# Designing an antibody against a Dickeya LprI-like protein

The target is the lysozyme inhibitor LprI-like N-terminal domain-containing protein from Dickeya.

Target sequence: MKVLVFFVLVLSFSSQANEIQSCYDKKVTAYIQSCMELLSHKEAEKYNIIYHDFIKNIHRDDLANYDDFIASIDEAKVFWEKYSVSECKAEGLLNIKDSPAYSIAYNECMVKAYKERVAFYKKYPF

Starting antibody Fv, numbered sequentially along each chain: VH: QVELVQSGAEVKKPGESLKISCKGSGYSIEYLDIGWVRQAPGKGLEWMGIISLVTLLIRYSPSFQGQVTISADKSISTAYLQWSSLKASDTAMYYCATPITGQFGLAYWGQGTLVTVSS VL: DIALTQPASVSGSPGQSITISCTGTSSEIGGYNDVSWYQQHPGKAPKLMIYDDDDRPSGVSNRFSGSKSGNTASLTISGLQAEDEADYYCSSVNVKNRRYVFGGGTKLTVL

Folding the sequences together gives this model.
Amino acid sequence: MKVLVFFVLVLSFSSQANEIQSCYDKKVTAYIQSCMELLSHKEAEKYNIIYHDFIKNIHRDDLANYDDFIASIDEAKVFWEKYSVSECKAEGLLNIKDSPAYSIAYNECMVKAYKERVAFYKKYPF
Amino acid sequence: QVELVQSGAEVKKPGESLKISCKGSGYSIEYLDIGWVRQAPGKGLEWMGIISLVTLLIRYSPSFQGQVTISADKSISTAYLQWSSLKASDTAMYYCATPITGQFGLAYWGQGTLVTVSS
Amino acid sequence: DIALTQPASVSGSPGQSITISCTGTSSEIGGYNDVSWYQQHPGKAPKLMIYDDDDRPSGVSNRFSGSKSGNTASLTISGLQAEDEADYYCSSVNVKNRRYVFGGGTKLTVL
Repeated sequence: MKVLVFFVLVLSFSSQANEIQSCYDKKVTAYIQSCMELLSHKEAEKYNIIYHDFIKNIHRDDLANYDDFIASIDEAKVFWEKYSVSECKAEGLLNIKDSPAYSIAYNECMVKAYKERVAFYKKYPF
Repeated sequence: QVELVQSGAEVKKPGESLKISCKGSGYSIEYLDIGWVRQAPGKGLEWMGIISLVTLLIRYSPSFQGQVTISADKSISTAYLQWSSLKASDTAMYYCATPITGQFGLAYWGQGTLVTVSS
Repeated sequence: DIALTQPASVSGSPGQSITISCTGTSSEIGGYNDVSWYQQHPGKAPKLMIYDDDDRPSGVSNRFSGSKSGNTASLTISGLQAEDEADYYCSSVNVKNRRYVFGGGTKLTVL
């Protein structure tokens, strides 16, 4: 049982690191940049799909305050996007602005942010 | 890539109703917000409002609240702009535009719909 | 309905740099507001040139740069070319309420 739990955690961590690491395995900076930009775009698309499914599965009859809930969730989504972009810009700015290294750092940060937000919607405590 | 295709030019008389459309295509379009922008002849851009194709929440500019109706049919990824009674001052080019995820600038624009209301 | 203030026109010669200003209140430019810049050639839809104050979309020349300081945003175009002759609009969006506002526009003439 302890070995099984430990093995699952290692696999989960390795899987996440593998997606980002597979971009770094390209070696050539231009290819690393393109890979990370594409990965960030794919994660944004998953995030949009999951948000759509999250809203779709909330029925008006399930909540007394449906309209206020949807408005609050929409506001939270907008603030989360602004927060995440600002935070990831700061990580990018540890490199020269508009450099390939800036783009790589920014997009890696966004990949992690989108994955975390997808988990937030999937685990929402109704 | 996202594409926004608007309905064709309209020539109308004052007092007539009108509904123009903006149809989106491309990945994630059903999850995008569609905004409307007016440009009167020889004038600048004016923000009218925005609708979410996910929640159907609408946010009007104060200047246009009660003056137009923004709506959408998310099953066909289409937003609408509607007047119940056109005025000559509604003569303008009308653009739809959309931000994309992680960006707040209006990244994609429709080709525009010219509405002419003859006095 | 609240307009940002831009100069009505600016001009420059090929190869020069020019700057277009966009001024608002702290509630329009500062705080939770993001500034964007749009280029519009006659008869065409606007094109996004700068977003989030200073970011450039893919496919936009690095001759275009944005900045923001206090309640003033700026678009700088370096190495002016004839095709840069267009109308330029700034816009801000309040992230909280999704309220967009536009500046009055600036006509750029390349002499």

Every structure and binding outcome here is a prediction, with no experimental measurement behind it.

## CDR-H3 and the surrounding loops

Do VH G102N, VL G31D and VL D55E together weaken or strengthen the grip on the target? They greatly weaken the predicted grip, so the starting design remains the baseline. In that design, VH G102 in CDR-H3 grazes target E81 and V85, VL G31 in CDR-L1 makes no lasting contact, and VL D55 in CDR-L2 forms a salt bridge with target K89. The variant cannot be placed reliably on the target, which leaves the cause open.

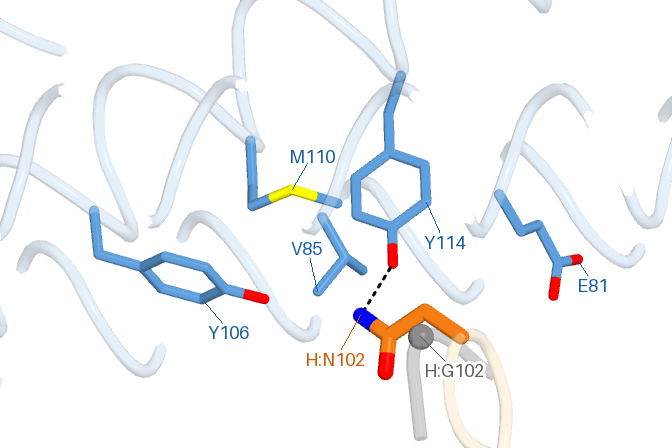
VH G102N near target E81, V85 and Y114, with the old side chain gray, the new one orange and target residues blue. Each close-up shows one of several predicted models, with close polar atoms joined by dashes; some don't hold up in repeat predictions, and the text doesn't count them.

Do VH Y27A, L57V and G102V compromise recognition of the target? No, predicted recognition improves, and this becomes the baseline. VH A27 in CDR-H1 gives up the tyrosine's contact with target E45, while VH V57 in CDR-H2 keeps target D74 but loses I70. VH V102 hydrogen-bonds through the backbone to target E81 and nestles against E81, V85 and Y114, although VH T101 loses Y114. The new packing is a tempting explanation, but the three mutations arrive together.

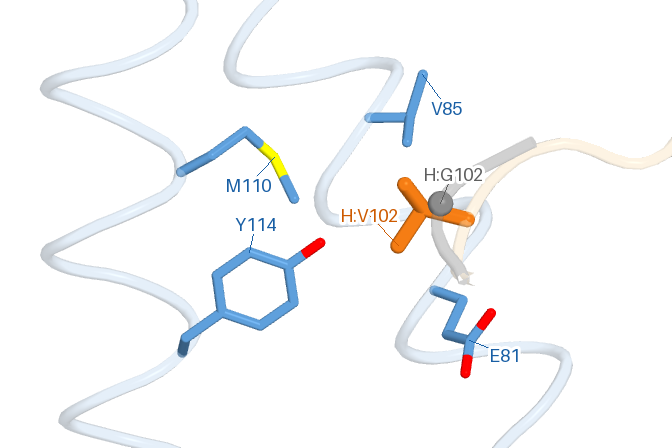
VH G102V among target E81, V85, M110 and Y114.

What would you expect VH V57E, R59Y and V102R to do to binding strength? Probably weaken it greatly, and the model finds no dependable bound arrangement. In the baseline, VH V57 touches target D74 and VH R59 pairs with its charge. The variant removes that positive partner and adds an acid, plausibly repelling D74, while arginine may crowd the spot VH V102 occupies.

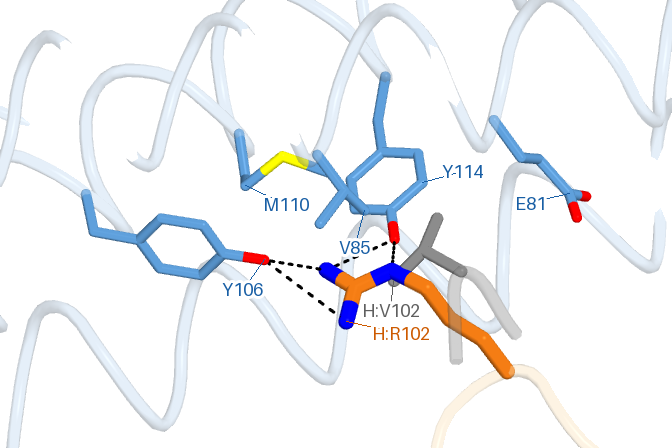
VH V102R beside target E81, V85, M110 and Y114.

## CDR-L3 and CDR-H3

Does VL K96Y make a better or a worse binder? A much worse one, by prediction. Both lysine and tyrosine at this CDR-L3 position rest against target F79. Elsewhere, VH V102 loses its backbone hydrogen bond to target E81, and VL R56 its salt bridge to target D98, suggesting that the antibody sits differently.

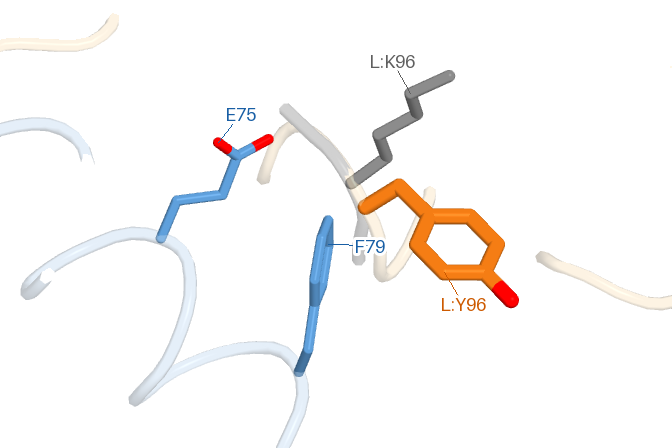
VL K96Y beside target E75 and F79.

Do VH E30Q and V102F loosen or tighten the grip? They loosen the modelled grip considerably. VH Q30 in CDR-H1 loses a faint contact with target H52. VH F102 keeps only target Y114 among the valine's partners, and neighbouring VH T101 loses both its packing against target Y47 and its hydrogen bond to N48. The ring may be too bulky to let the loop settle.

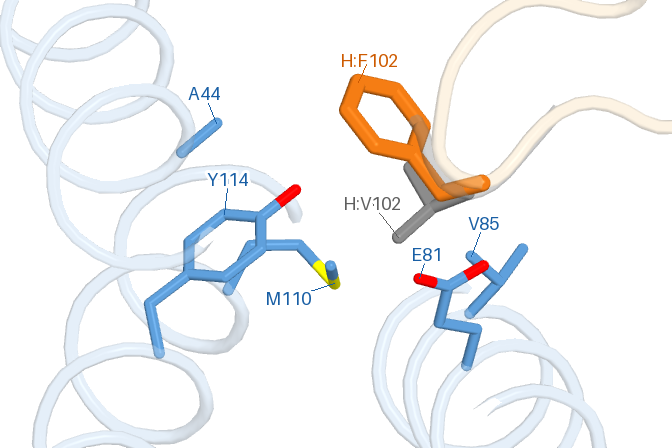
VH V102F with target E81, V85, M110 and Y114.

Does recognition suffer when VH A107K and VL K96Y come together? No, it is predicted to improve, and both enter the baseline. VL Y96 lies against target F79 as the lysine does, and VH position 107 in CDR-H3 has no stable target contact with either side chain. Since VL K96Y alone fares badly, VH A107K makes the difference in this pairing, though the contacts do not show how.

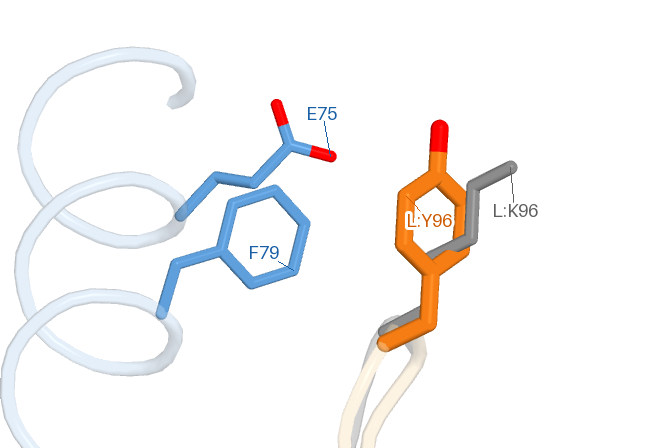
VL K96Y with target E75 and F79.

## CDR-L2 and the first loop of each chain

What should VH S28G, VL E28D and VL D55E do to binding, if anything? Probably weaken it, so they are dropped. VH G28 loses the serine's light touch on target E45, and VL position 28 has no steady partner either way. VL E55 keeps the salt bridges to target K89 and K97 and adds a hydrogen bond to target Y102, while VL D54 gains a bridge to K89. However, the longer glutamate also approaches the negative target D98. That repulsion, or a floppier CDR-H1, may outweigh the gains.

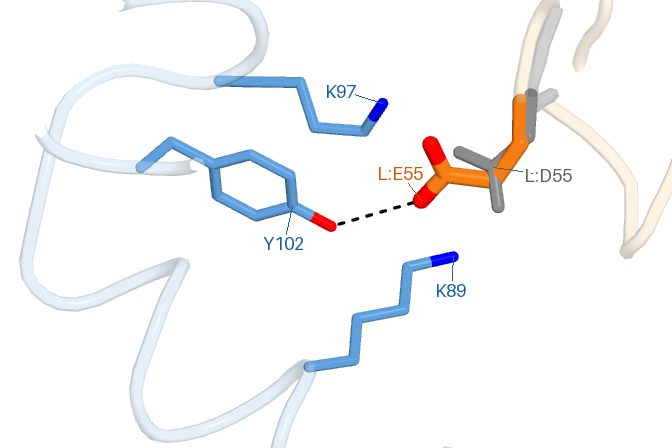
VL D55E near target K89, K97 and Y102.

## The loops against the target helices

Is the binder better or worse with VH V102G? Neither: it stays comparable in the prediction, and the baseline keeps valine. Glycine retains the backbone hydrogen bond to target E81 while surrendering the packing against E81, V85, M110 and Y114. That packing therefore seems to add little overall, and the backbone's placement may matter more.

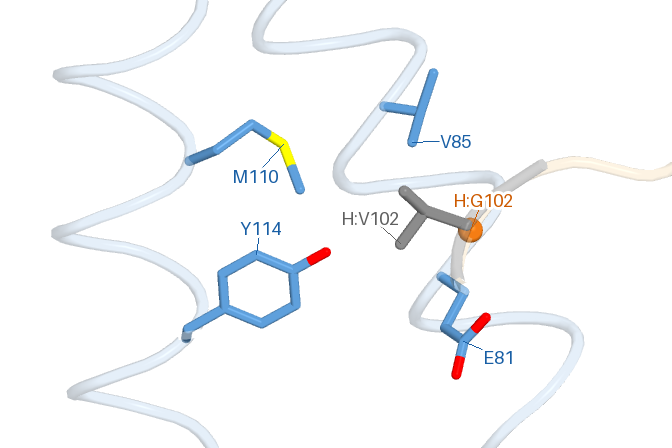
VH V102G among target E81, V85, M110 and Y114.

Do VH V54W, VL Y96N and VL R98W weaken or strengthen the hold? They weaken the computed hold sharply, leaving no trustworthy complex to inspect. In the baseline, VH V54 in CDR-H2 fits against target Y51, H52 and I55, VL Y96 against target F79, and VL R98 against target V78. The tryptophans may overfill these sites, and asparagine offers F79 less surface.

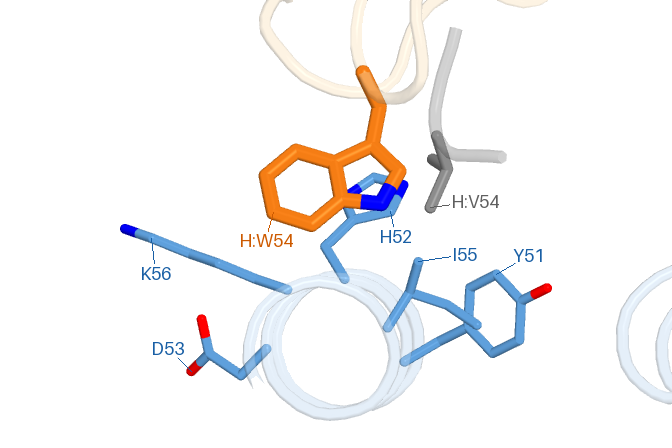
VH V54W beside target Y51, H52 and I55.

Do VH V57L, VH V102F and VL Y96K compromise recognition? Yes, predicted recognition is severely compromised, with no convincing placement on the target. The residues being replaced touch target D74, the patch around V85, and F79, respectively. Two mutations merely restore starting residues, which casts suspicion on the bulky phenylalanine without isolating it.

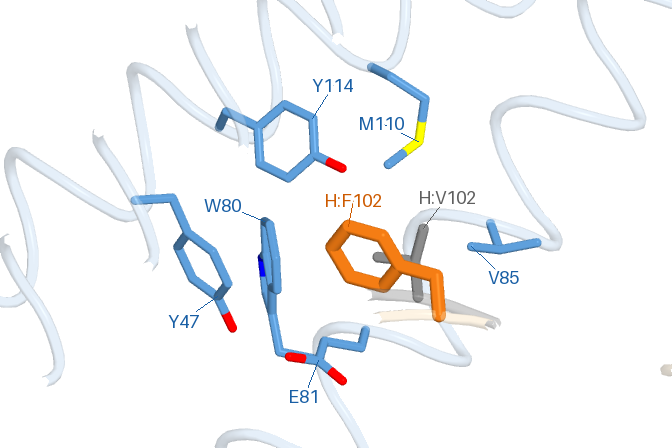
VH V102F near target Y47, W80, E81, V85 and Y114.

What would you expect from VH I100P? Probably stronger binding, and it joins the baseline. Neither isoleucine nor proline at this CDR-H3 position keeps contact with the target, so the effect appears indirect. Proline restricts the backbone and may hold the adjacent VH T101 and V102 in a shape suited to binding.

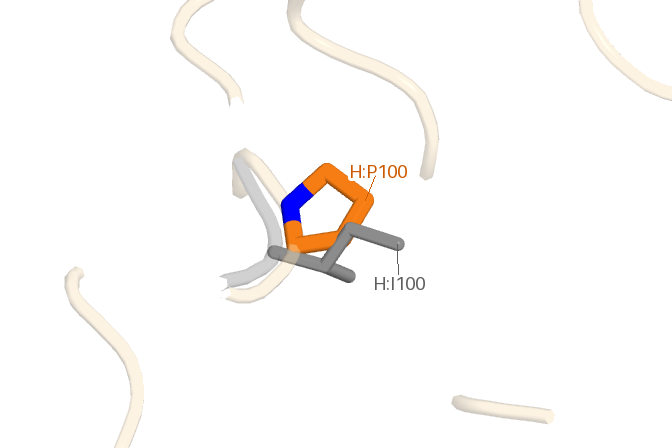
VH I100P, with no target residue close enough to draw.

Do VH P100K, VH V102N and VL Y96R give a better or a worse binder? The prediction is a far worse binder. VH K100, like the proline, has no lasting target contact, and VL R96 still meets target F79. VH N102 touches target V85 and hydrogen-bonds to Y114, but loses the backbone bond to E81 and the valine's other packing. A less constrained, more polar CDR-H3 may be responsible.

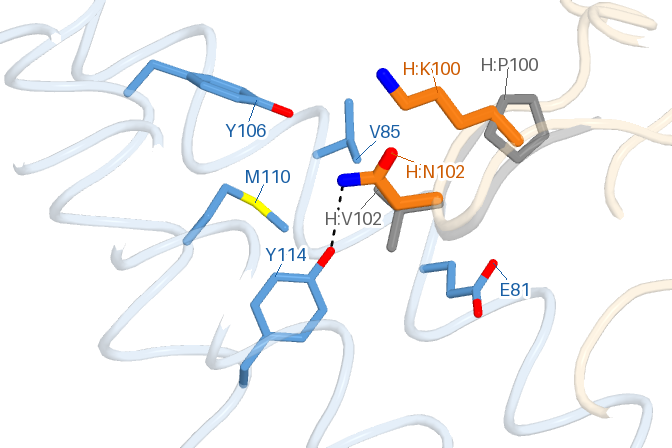
VH V102N and P100K with target E81, V85, M110 and Y114.

Which way do VH Y31N and T101K move the grip? They make the predicted grip much weaker, and no reliable complex emerges. VH Y31 in CDR-H1 normally lies across target N48, I49 and H52, while VH T101 touches target Y47 and hydrogen-bonds to N48. Asparagine lacks the ring's broad surface and lysine is much longer than threonine, so both footholds on this helix may be lost.

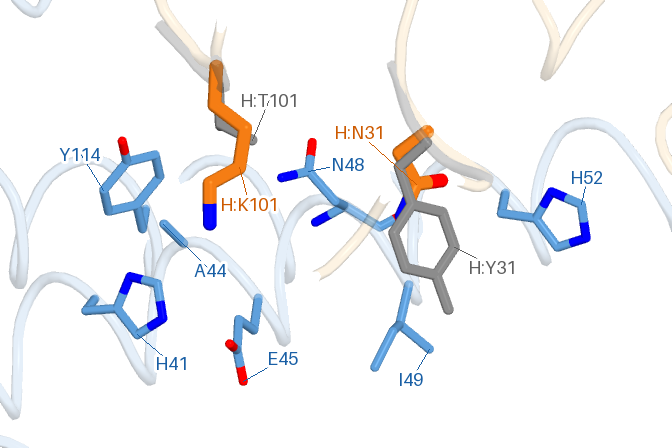
VH Y31N and T101K near target N48, I49, H52 and Y114.

## Around target K82

Does VL V95D compromise recognition? Yes, heavily, in the model. Aspartate at this CDR-L3 position keeps the valine's contact with target K82 and even adds a salt bridge to it. Yet VH V102 loses target V85, VH F104 loses target V78, and VL R56 loses its bridge to target D98. The new charge pair apparently comes at the expense of the wider fit.

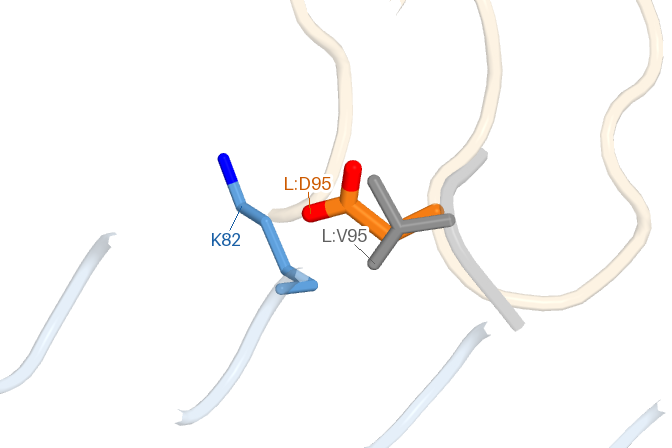
VL V95D beside target K82.

What might VH V54N and F104L do to binding strength? Probably reduce it greatly, with the bound arrangement left uncertain. Asparagine brings a polar group to where VH V54 meets target Y51, H52 and I55. Leucine removes the CDR-H3 ring that VH F104 lays against target V78 and K82. Either mutation could spoil the nonpolar fit, and neither is kept.

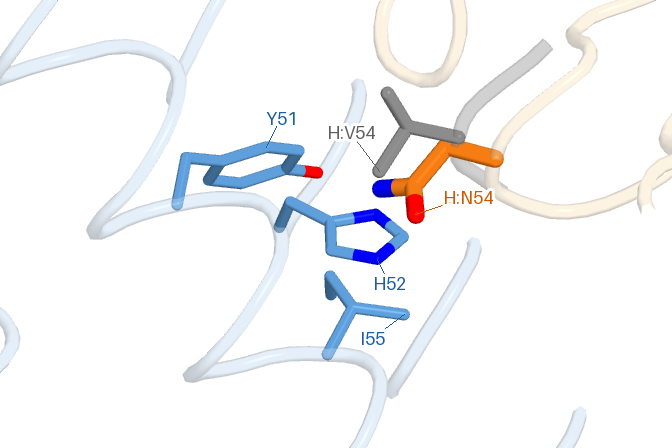
VH V54N beside target Y51, H52 and I55.

## The whole interface

The best design carries VH Y27A, L57V, I100P, G102V and A107K with VL K96Y. It is predicted to bind far better than the start, through a confidently modelled interface.

Final sequence: VH: QVELVQSGAEVKKPGESLKISCKGSGASIEYLDIGWVRQAPGKGLEWMGIISLVTLVIRYSPSFQGQVTISADKSISTAYLQWSSLKASDTAMYYCATPPTVQFGLKYWGQGTLVTVSS VL: DIALTQPASVSGSPGQSITISCTGTSSEIGGYNDVSWYQQHPGKAPKLMIYDDDDRPSGVSNRFSGSKSGNTASLTISGLQAEDEADYYCSSVNVYNRRYVFGGGTKLTVL

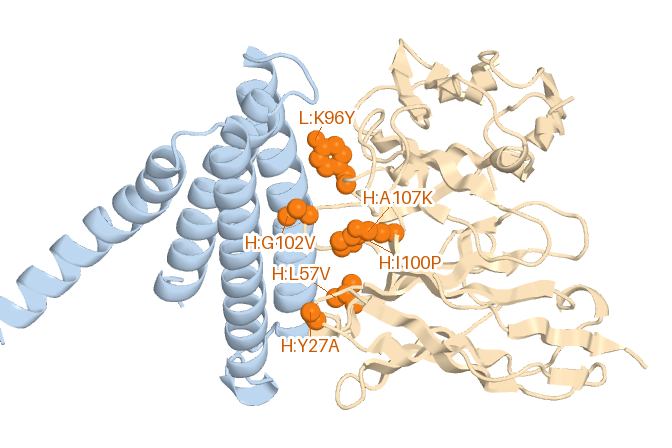
The final complex, with the target pale blue, the binder pale orange and side chains that differ from the start as orange spheres.

So what does this target want? The predictions favor keeping aromatic rings at VH Y31 and F104, compact nonpolar side chains at VH V54 and VL V95, and a small hydrogen-bonding partner for target N48 at VH T101. They also favor matched charges: VH R59 with target D74, VL R56 with target D98, and VL D34, D52, D54 and D55 facing the target's K82, K89 and K97. Most of these preferences are inferred from contacts or combined mutations.

In CDR-H3, the predictions favor proline at VH 100 and valine or glycine at VH 102, with the backbone bond to target E81 intact. Tyrosine at VL 96 is favored only alongside lysine at VH 107. They argue against aspartate at VL 95 and, less certainly, against bulky or polar side chains at VH 54 and 102 and a longer acid at VL 55.